Fitting a two-helix minibinder to ribosomal protein L27

An arginine sits on a loop of the eukaryotic 60S ribosomal protein L27, offering a positive charge beside a largely hydrophobic surface. That site was the target for a 67-residue minibinder, which was altered by one or two swaps at a time. All structures and outcomes described here were computed, and none was measured in the lab.

Target sequence: MVKFLKPGKVVILLSGRYAGKKAVIVQNKDDGSSLRPYGHAVVVGLSKEPRKVIRKISQKKQARRSSIKTFIKTVNYQHMMPTRYTLDVDLKNVISAEALETATKKTEARKEAKKLLEEKFKSGKNRWFFSKLRF

Starting binder: GEDIEDEYWDALDRLLRSLQRKLDRAEEEAKSDEEYRRRFEKFMRYLLREYRRIIRRFMREARRERQ

Here is the predicted structure of the unmutated complex.
């Protein structure tokens, strides 16, 4: 199990508020911690996926259609399913266990993650990650 | 080995494709948002159950290979 769960791996969440959503692993704790004595990871996921960008529309409409909403969550390994997909975005410097300490830090981390992921989406890469499973 | 890992990823890919088809069909057929949500929850429970079965099989095969 741990073999397949590494930073950058795209997973599908299997339970909780975000069941069915796609997320990327940012930081692993394979042996757990004192507060979470089980394998777990900090993930960044898409709560709202971007829509297809149409080149012939205004720049304002393009920006709105390409916008996303993100979430940051610590998830038990048993509640995520790994996929073959990976996401090459440097989220480690923005998102850490420390980013979950206060609401202010978490909000700043979500905003930075949103920015980085929107840039990746606009580049046209990782299209499967940005598509929704239709729920 | 490599054959066991390929089987694992192939099984997961088939499961994901099956889920996608079920959700697409449910979106087309459901007569209300409530019916769609109920189907979605059922499909997510199915996904969790099938995934656990696949991972247990994989871990069993990997253990045999190490012996």
């Amino acid at each position: 199990m741990v073999k397949f769960l590494k930073p950058g791996k795209v997973v599908i969440l299997l339970s909780g508020r975000y069941a069915g959503k796609k997320a990327v692993i940012v930081q692993n704790k394979d042996d757990g911690s004192s507060l979470r004595p089980y394998g777990h990871a900090v993930v960044v996921g898409l709560s709202k996926e971007p829509r297809k960008v149409i080149r012939k529309i205004s720049q304002k409409k393009q920006a709105r259609r390409s916008s996303i909403k993100t979430f940051i969550k610590t998830v038990n390994y048993q509640h995520m399913m790994p996929t073959r997909y990976t996401l090459d975005v440097d989220l480690k410097n923005v998102i850490s266990a420390e980013a979950l300490e206060t609401a202010t830090k978490k909000t700043e981390a979500r905003k930075e993650a949103k920015k980085l992921l929107e840039e990746k989406f606009k580049s046209g890469k990782n299209r499967w990650f940005f598509s929704k499973l239709r729920f | 080995g490599e054959d066991i890992e390929d089987e694992y990823w192939d099984a997961l890919d088939r499961l994901l494709r099956s889920l996608q088809r079920k959700l697409d069909r449910a979106e087309e057929e459901a007569k209300s948002d409530e019916e769609y949500r109920r189907r979605f929850e059922k499909f997510m429970r199915y996904l969790l159950r099938e995934y656990r079965r696949i991972i247990r099989r994989f871990m069993r095969e990997a253990r045999r290979e190490r012996q």

In the starting model, the binder's first helix met that arginine, target R84, with salt bridges from D10 and D13. Binder W9 lay against target F4, P82, T83 and R84, while hydrophobic side chains from both helices gathered around target M81. This was the first working design, the best sequence so far, from which each mutant was made and against which it was judged.

The predicted effect of L15→N/L19→F was that binding got neither stronger nor weaker. These first-helix positions only grazed target M81 and L133, respectively, before and after, which may explain their tolerance. Some contacts elsewhere slipped, and the swaps were not kept.

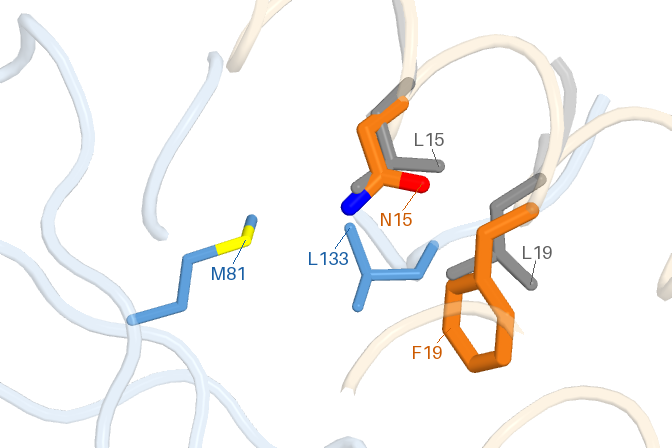
L15→N/L19→F beside target M81 and L133, with old side chains in gray, new ones in orange and target residues in blue. Each close-up shows one of several predicted models, with close polar atoms joined by dashes; a bond that most other predictions lack is treated as absent in the text.

What L16→Q/F40→A did to modelled binding was weaken it severely. Binder L16 had rested on target I12 and M81, and binder F40 on target F135. The mutant could not be placed reliably. A polar amide and a lone methyl group are plausibly poor substitutes for those hydrophobic surfaces, though either could have been responsible.

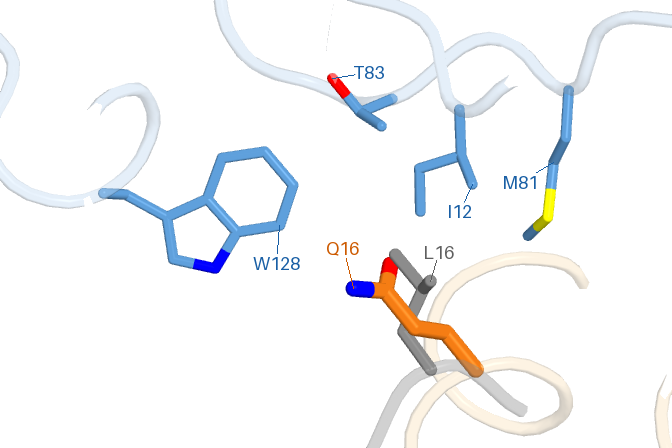
L16→Q among target I12, M81, T83 and W128.

The predicted affinity of the L12→F/Y51→M mutant came out far behind the working design. Both original residues had touched target M81, with binder Y51 also reaching target M1, L14 and P82. No trustworthy complex emerged, so crowding at position 12 and the missing ring at 51 remained only possible causes.

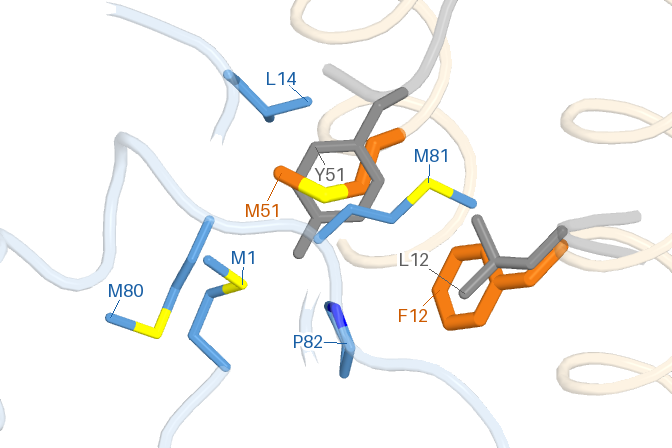
L12→F/Y51→M with target M1, L14, M81 and P82.

The computed effect of D24→K/Y51→F on binding was neutral. Position 24 exchanged a salt bridge to target R134 for packing against target F135. The phenylalanine lost target M1 but held L14, M81 and P82, suggesting that the ring did much of the tyrosine's work. The working design stayed as it was.

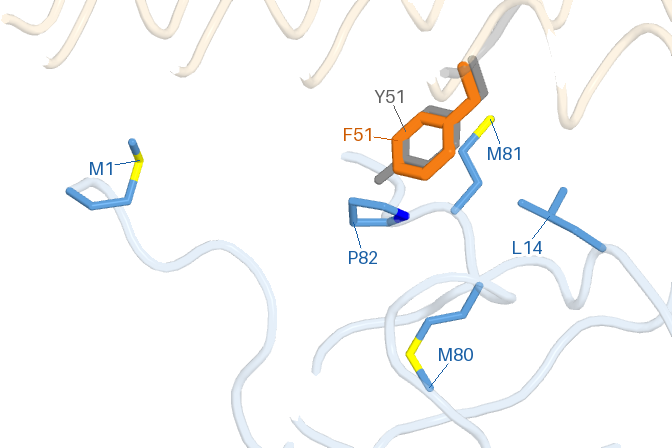
Y51→F with target M1, L14, M81 and P82.

The L12→I/D13→R mutant was predicted to bind far less tightly than the working design. Binder L12 had leaned on target M81, and binder D13 had paired with target R84. There was no dependable structure to inspect, but facing one arginine with another would be expected to turn attraction into repulsion. The reshaped side chain at 12 may also have contributed.

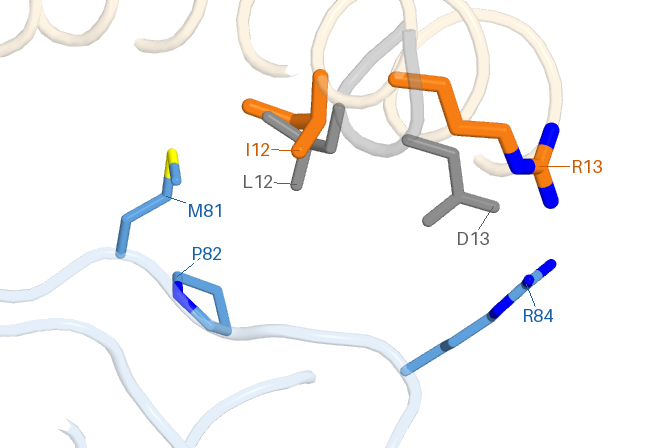
L12→I/D13→R near target M81, P82 and R84.

The expected effect of D6→E/I55→V was stronger binding. Binder D6 had only brushed target R84, whereas glutamate, one carbon longer, formed a salt bridge with it. On the second helix, valine preserved the contact with target M1, which binder Y8 now met too. The extra reach is an appealing explanation, although neither swap was tried alone. Both entered the working design.

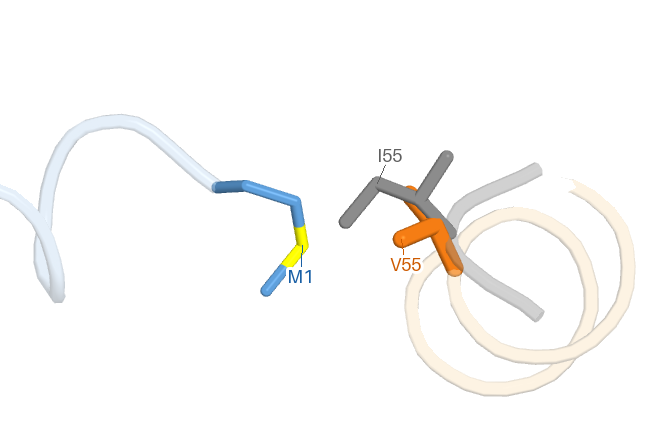
I55→V next to target M1.

In the model, what D13→W/M44→T did to binding was weaken it greatly. Tryptophan removed an acid that had paired with target R84. Threonine, short and polar, replaced a methionine that had stretched across target L14, A19 and G20. Either loss might explain why no convincing binding arrangement was found.

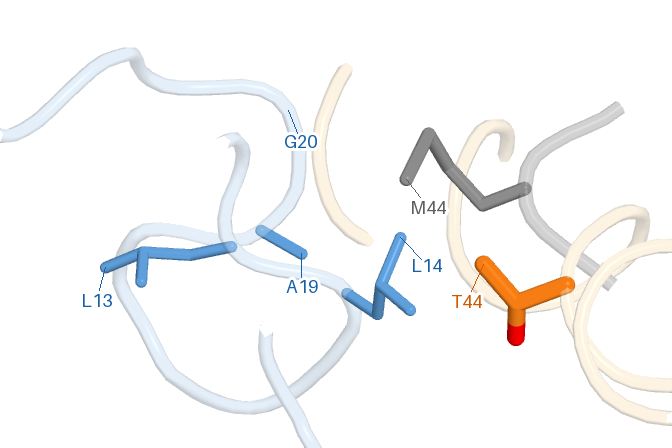
M44→T beside target L13, L14, A19 and G20.

Set against the working design, the predicted affinity of the L16→I mutant came out ahead. Isoleucine retained target I12 and M81 and added W128, although binder L12 lost its packing against target M81. Since leucine and isoleucine differ only in where they branch, the gain probably reflected a better fit in the middle of the first helix. The swap was carried forward.

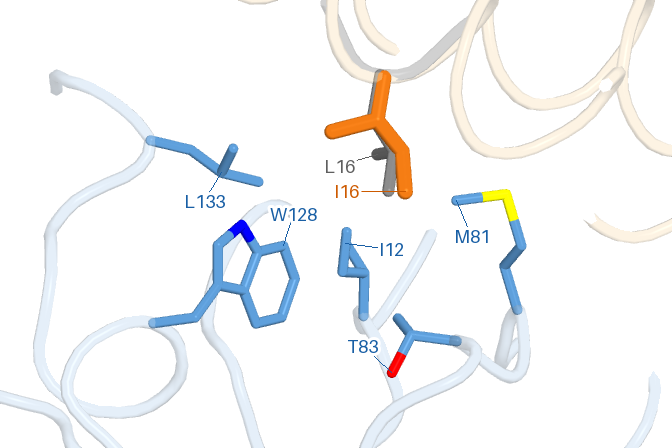
L16→I among target I12, M81, T83, W128 and L133.

The modelled effect of Y36→N/F40→M on binding was strongly negative. Early in the second helix, Y36 had lain against target F135, and asparagine found no lasting partner. Methionine at 40 picked up F135 where the old ring had made only glancing contacts, but binder I16 lost target W128. The new packing apparently could not replace the old.

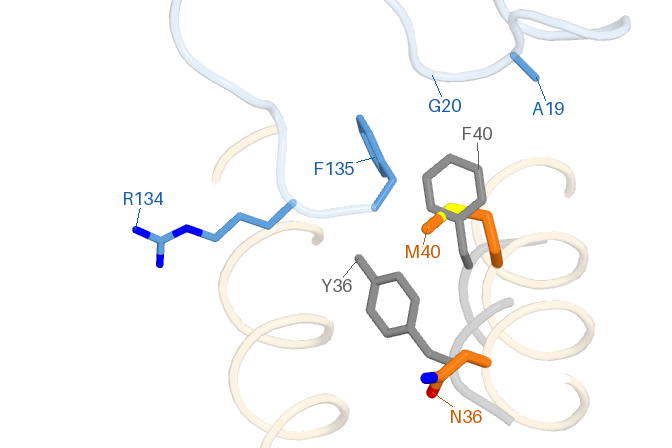
Y36→N/F40→M near target A19, G20, R134 and F135.

The complex with the Y36→D/L47→F mutant was predicted to be much looser than the working design's. Position 36 again let go of target F135, while phenylalanine at 47 touched target L14 and M81 as leucine had. Binder I16 parted from target W128, and binder M44 from target L14 and G20. Losing one ring or adding the other may have shifted how the helices sat.

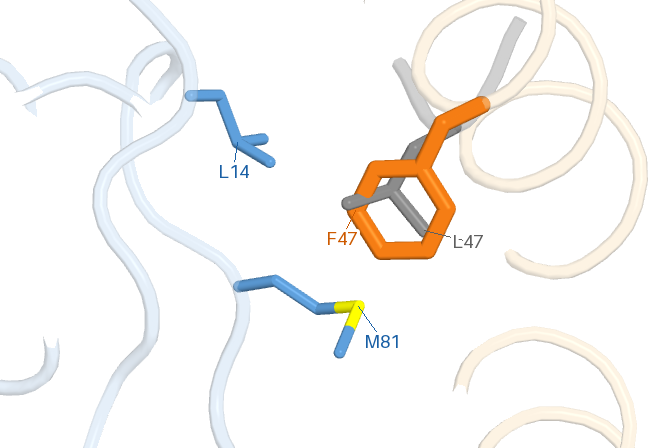
L47→F against target L14 and M81.

The likely effect of D24→K/A62→E, as computed, was that binding got stronger. Position 24 remained at the fringe near target R134. Late in the second helix, an alanine with no stable contact became a glutamate paired with target K3. That salt bridge seemed the likelier source of the gain, though it was not isolated. Both swaps were kept.

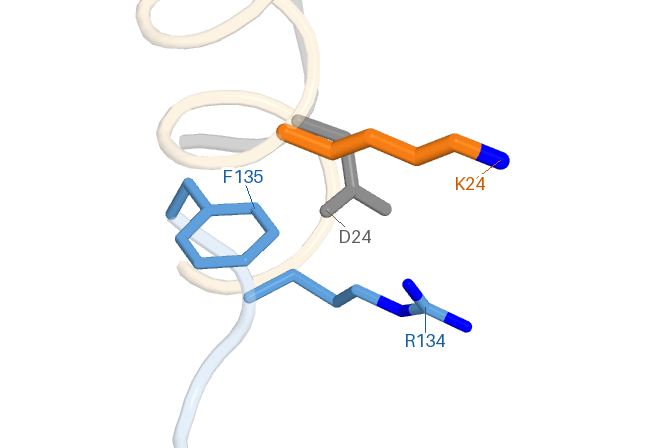
D24→K near target R134 and F135.

What L15→A did to predicted binding was leave it about as it was. The leucine had only skimmed target M81 and alanine made no persistent contact, so there was probably little to lose. The working design retained leucine.

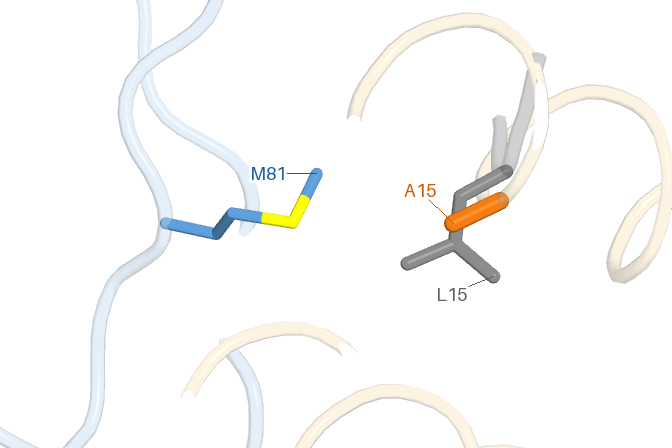
L15→A near target M81.

The computed affinity of the L23→W/Y51→L mutant fell far behind the working design. Binder L23 had been in light contact with target L133 and R134, while binder Y51 had covered target L14, M81 and P82. The mutant had no reliable placement. This fitted a need for an aromatic ring at 51, although the bulky tryptophan offered another explanation.

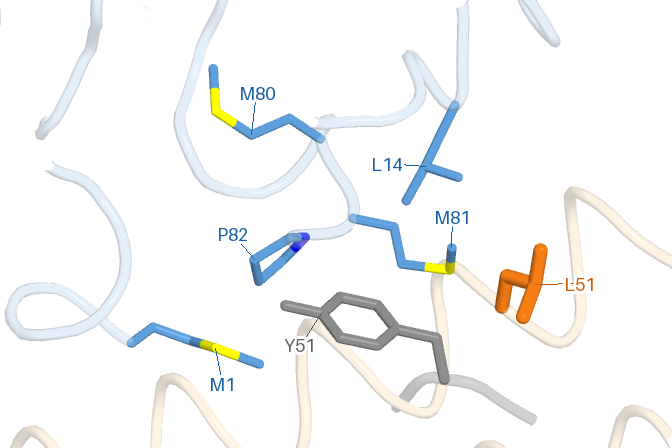
Y51→L with target M1, L14, M81 and P82.

The predicted effect of W9→F on binding was neutral. Phenylalanine met target F4, P82, T83 and R84 just as tryptophan had, suggesting that the smaller ring was enough here. The swap was not adopted.

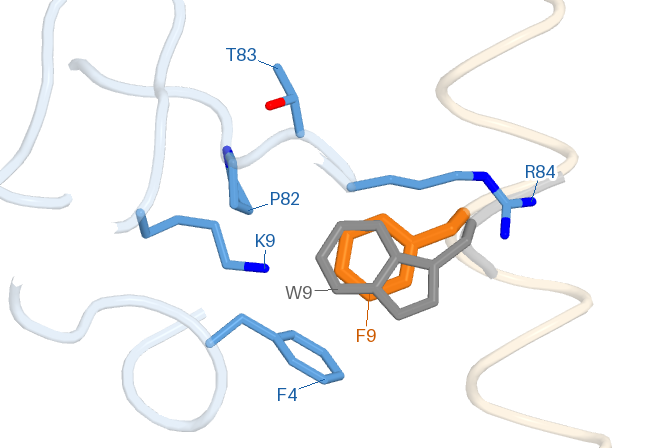
W9→F among target F4, K9, P82, T83 and R84.

The E5→D/F58→I mutant was modelled as binding about as tightly as the working design. The shorter acid still paired with target K3 and touched F4, while isoleucine at 58 kept target M1 but gave up F4. Other binder residues also covered F4, perhaps cushioning the loss. Neither swap was retained.

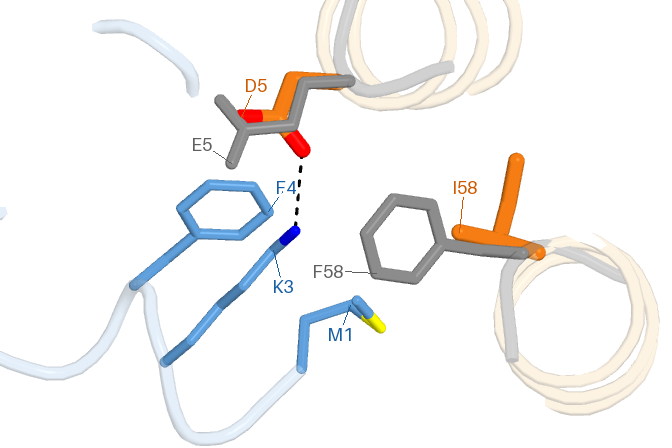
E5→D/F58→I beside target M1, K3 and F4.

The expected effect of Y36→H/E62→R was weaker binding. Binder Y36 by then only grazed target R134, and histidine had no consistent contact. At 62, the salt bridge to target K3 gave way to two positive charges close together. Repulsion was a reasonable suspect, though the histidine could have shared the blame.

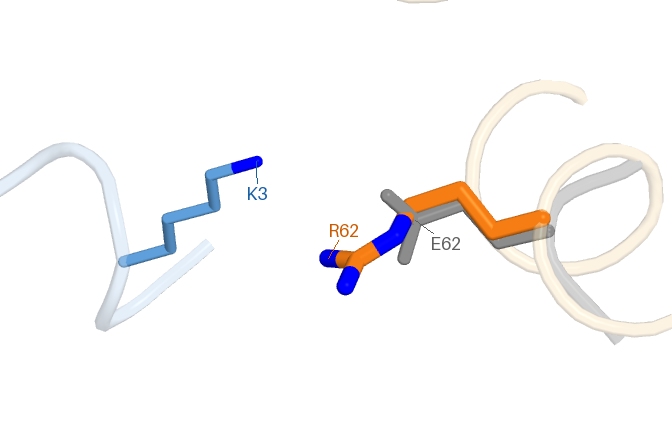
E62→R next to target K3.

What E27→A/L48→A did to computed binding was strengthen it. Alanine at 27 lay against target F135 as glutamate had, and position 48 stayed on the margin of target L14. Elsewhere, binder F40 settled against target R134, and binder E5 lost its salt bridge to target K3. These contacts did not clearly explain the gain. Both alanines joined the working design.

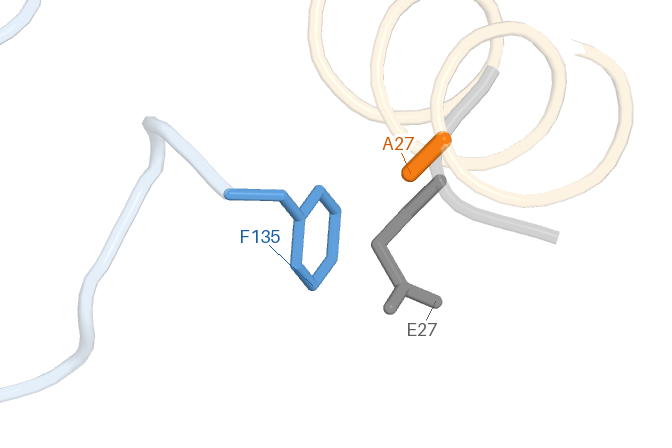
E27→A beside target F135.

The predicted affinity of the V55→F/F58→W mutant came out behind the working design. Both positions had touched target M1, but the larger rings left it, with 55 meeting target F4 and 58 meeting target K3 and F4. Binder M59 lost target M1 too, as did the hydrogen bond from binder Y51 to its backbone. The added bulk may have displaced that methionine, outweighing the return of binder E5's salt bridge.

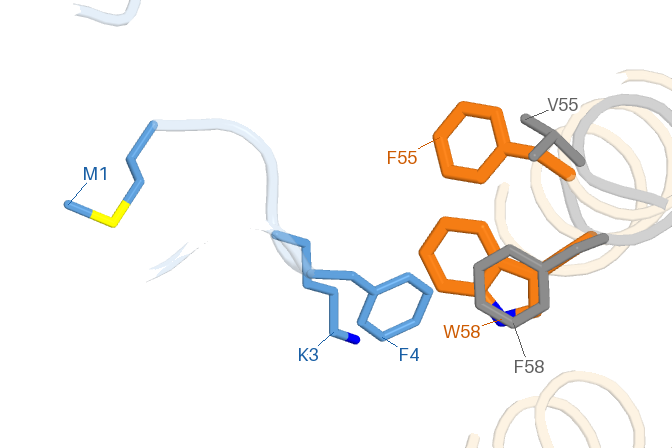
V55→F/F58→W with target M1, K3 and F4.

The best design overall therefore carried D6→E/L16→I/D24→K/E27→A/L48→A/I55→V/A62→E. It was predicted to bind far better than the starting sequence, with a confidently modelled interface.

Final binder: GEDIEEEYWDALDRLIRSLQRKLKRAAEEAKSDEEYRRRFEKFMRYLAREYRRIVRRFMREERRERQ

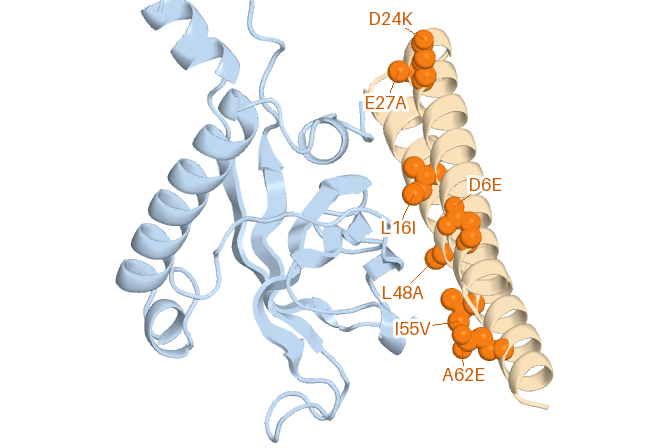
The final complex, with the target in pale blue, the binder in pale orange and side chains that differ from the start as orange spheres.

For this target, the predictions favored a hydrophobic center over I12, L14, M81 and P82, supplied by binder positions 12, 16, 44, 47 and 51. The clearest single lesson was isoleucine at 16, which also reached target W128. Position 51 appeared to need an aromatic ring, whether tyrosine or phenylalanine, and either tryptophan or phenylalanine served at 9. Around that center, the models favored acids at binder 6, 10 and 13 facing target R84, glutamate at 62 facing target K3, and tyrosine at 36 beside target F135. Alanine sufficed at binder 15, 27 and 48.

The warnings were less certain, since each came from paired swaps. On the binder, the predictions argued against positive charges at 13 or 62, polar residues at 16 or 44, replacing the tyrosine at 36, removing the rings at 40 or 51, and enlarging 55 and 58 together beside target M1.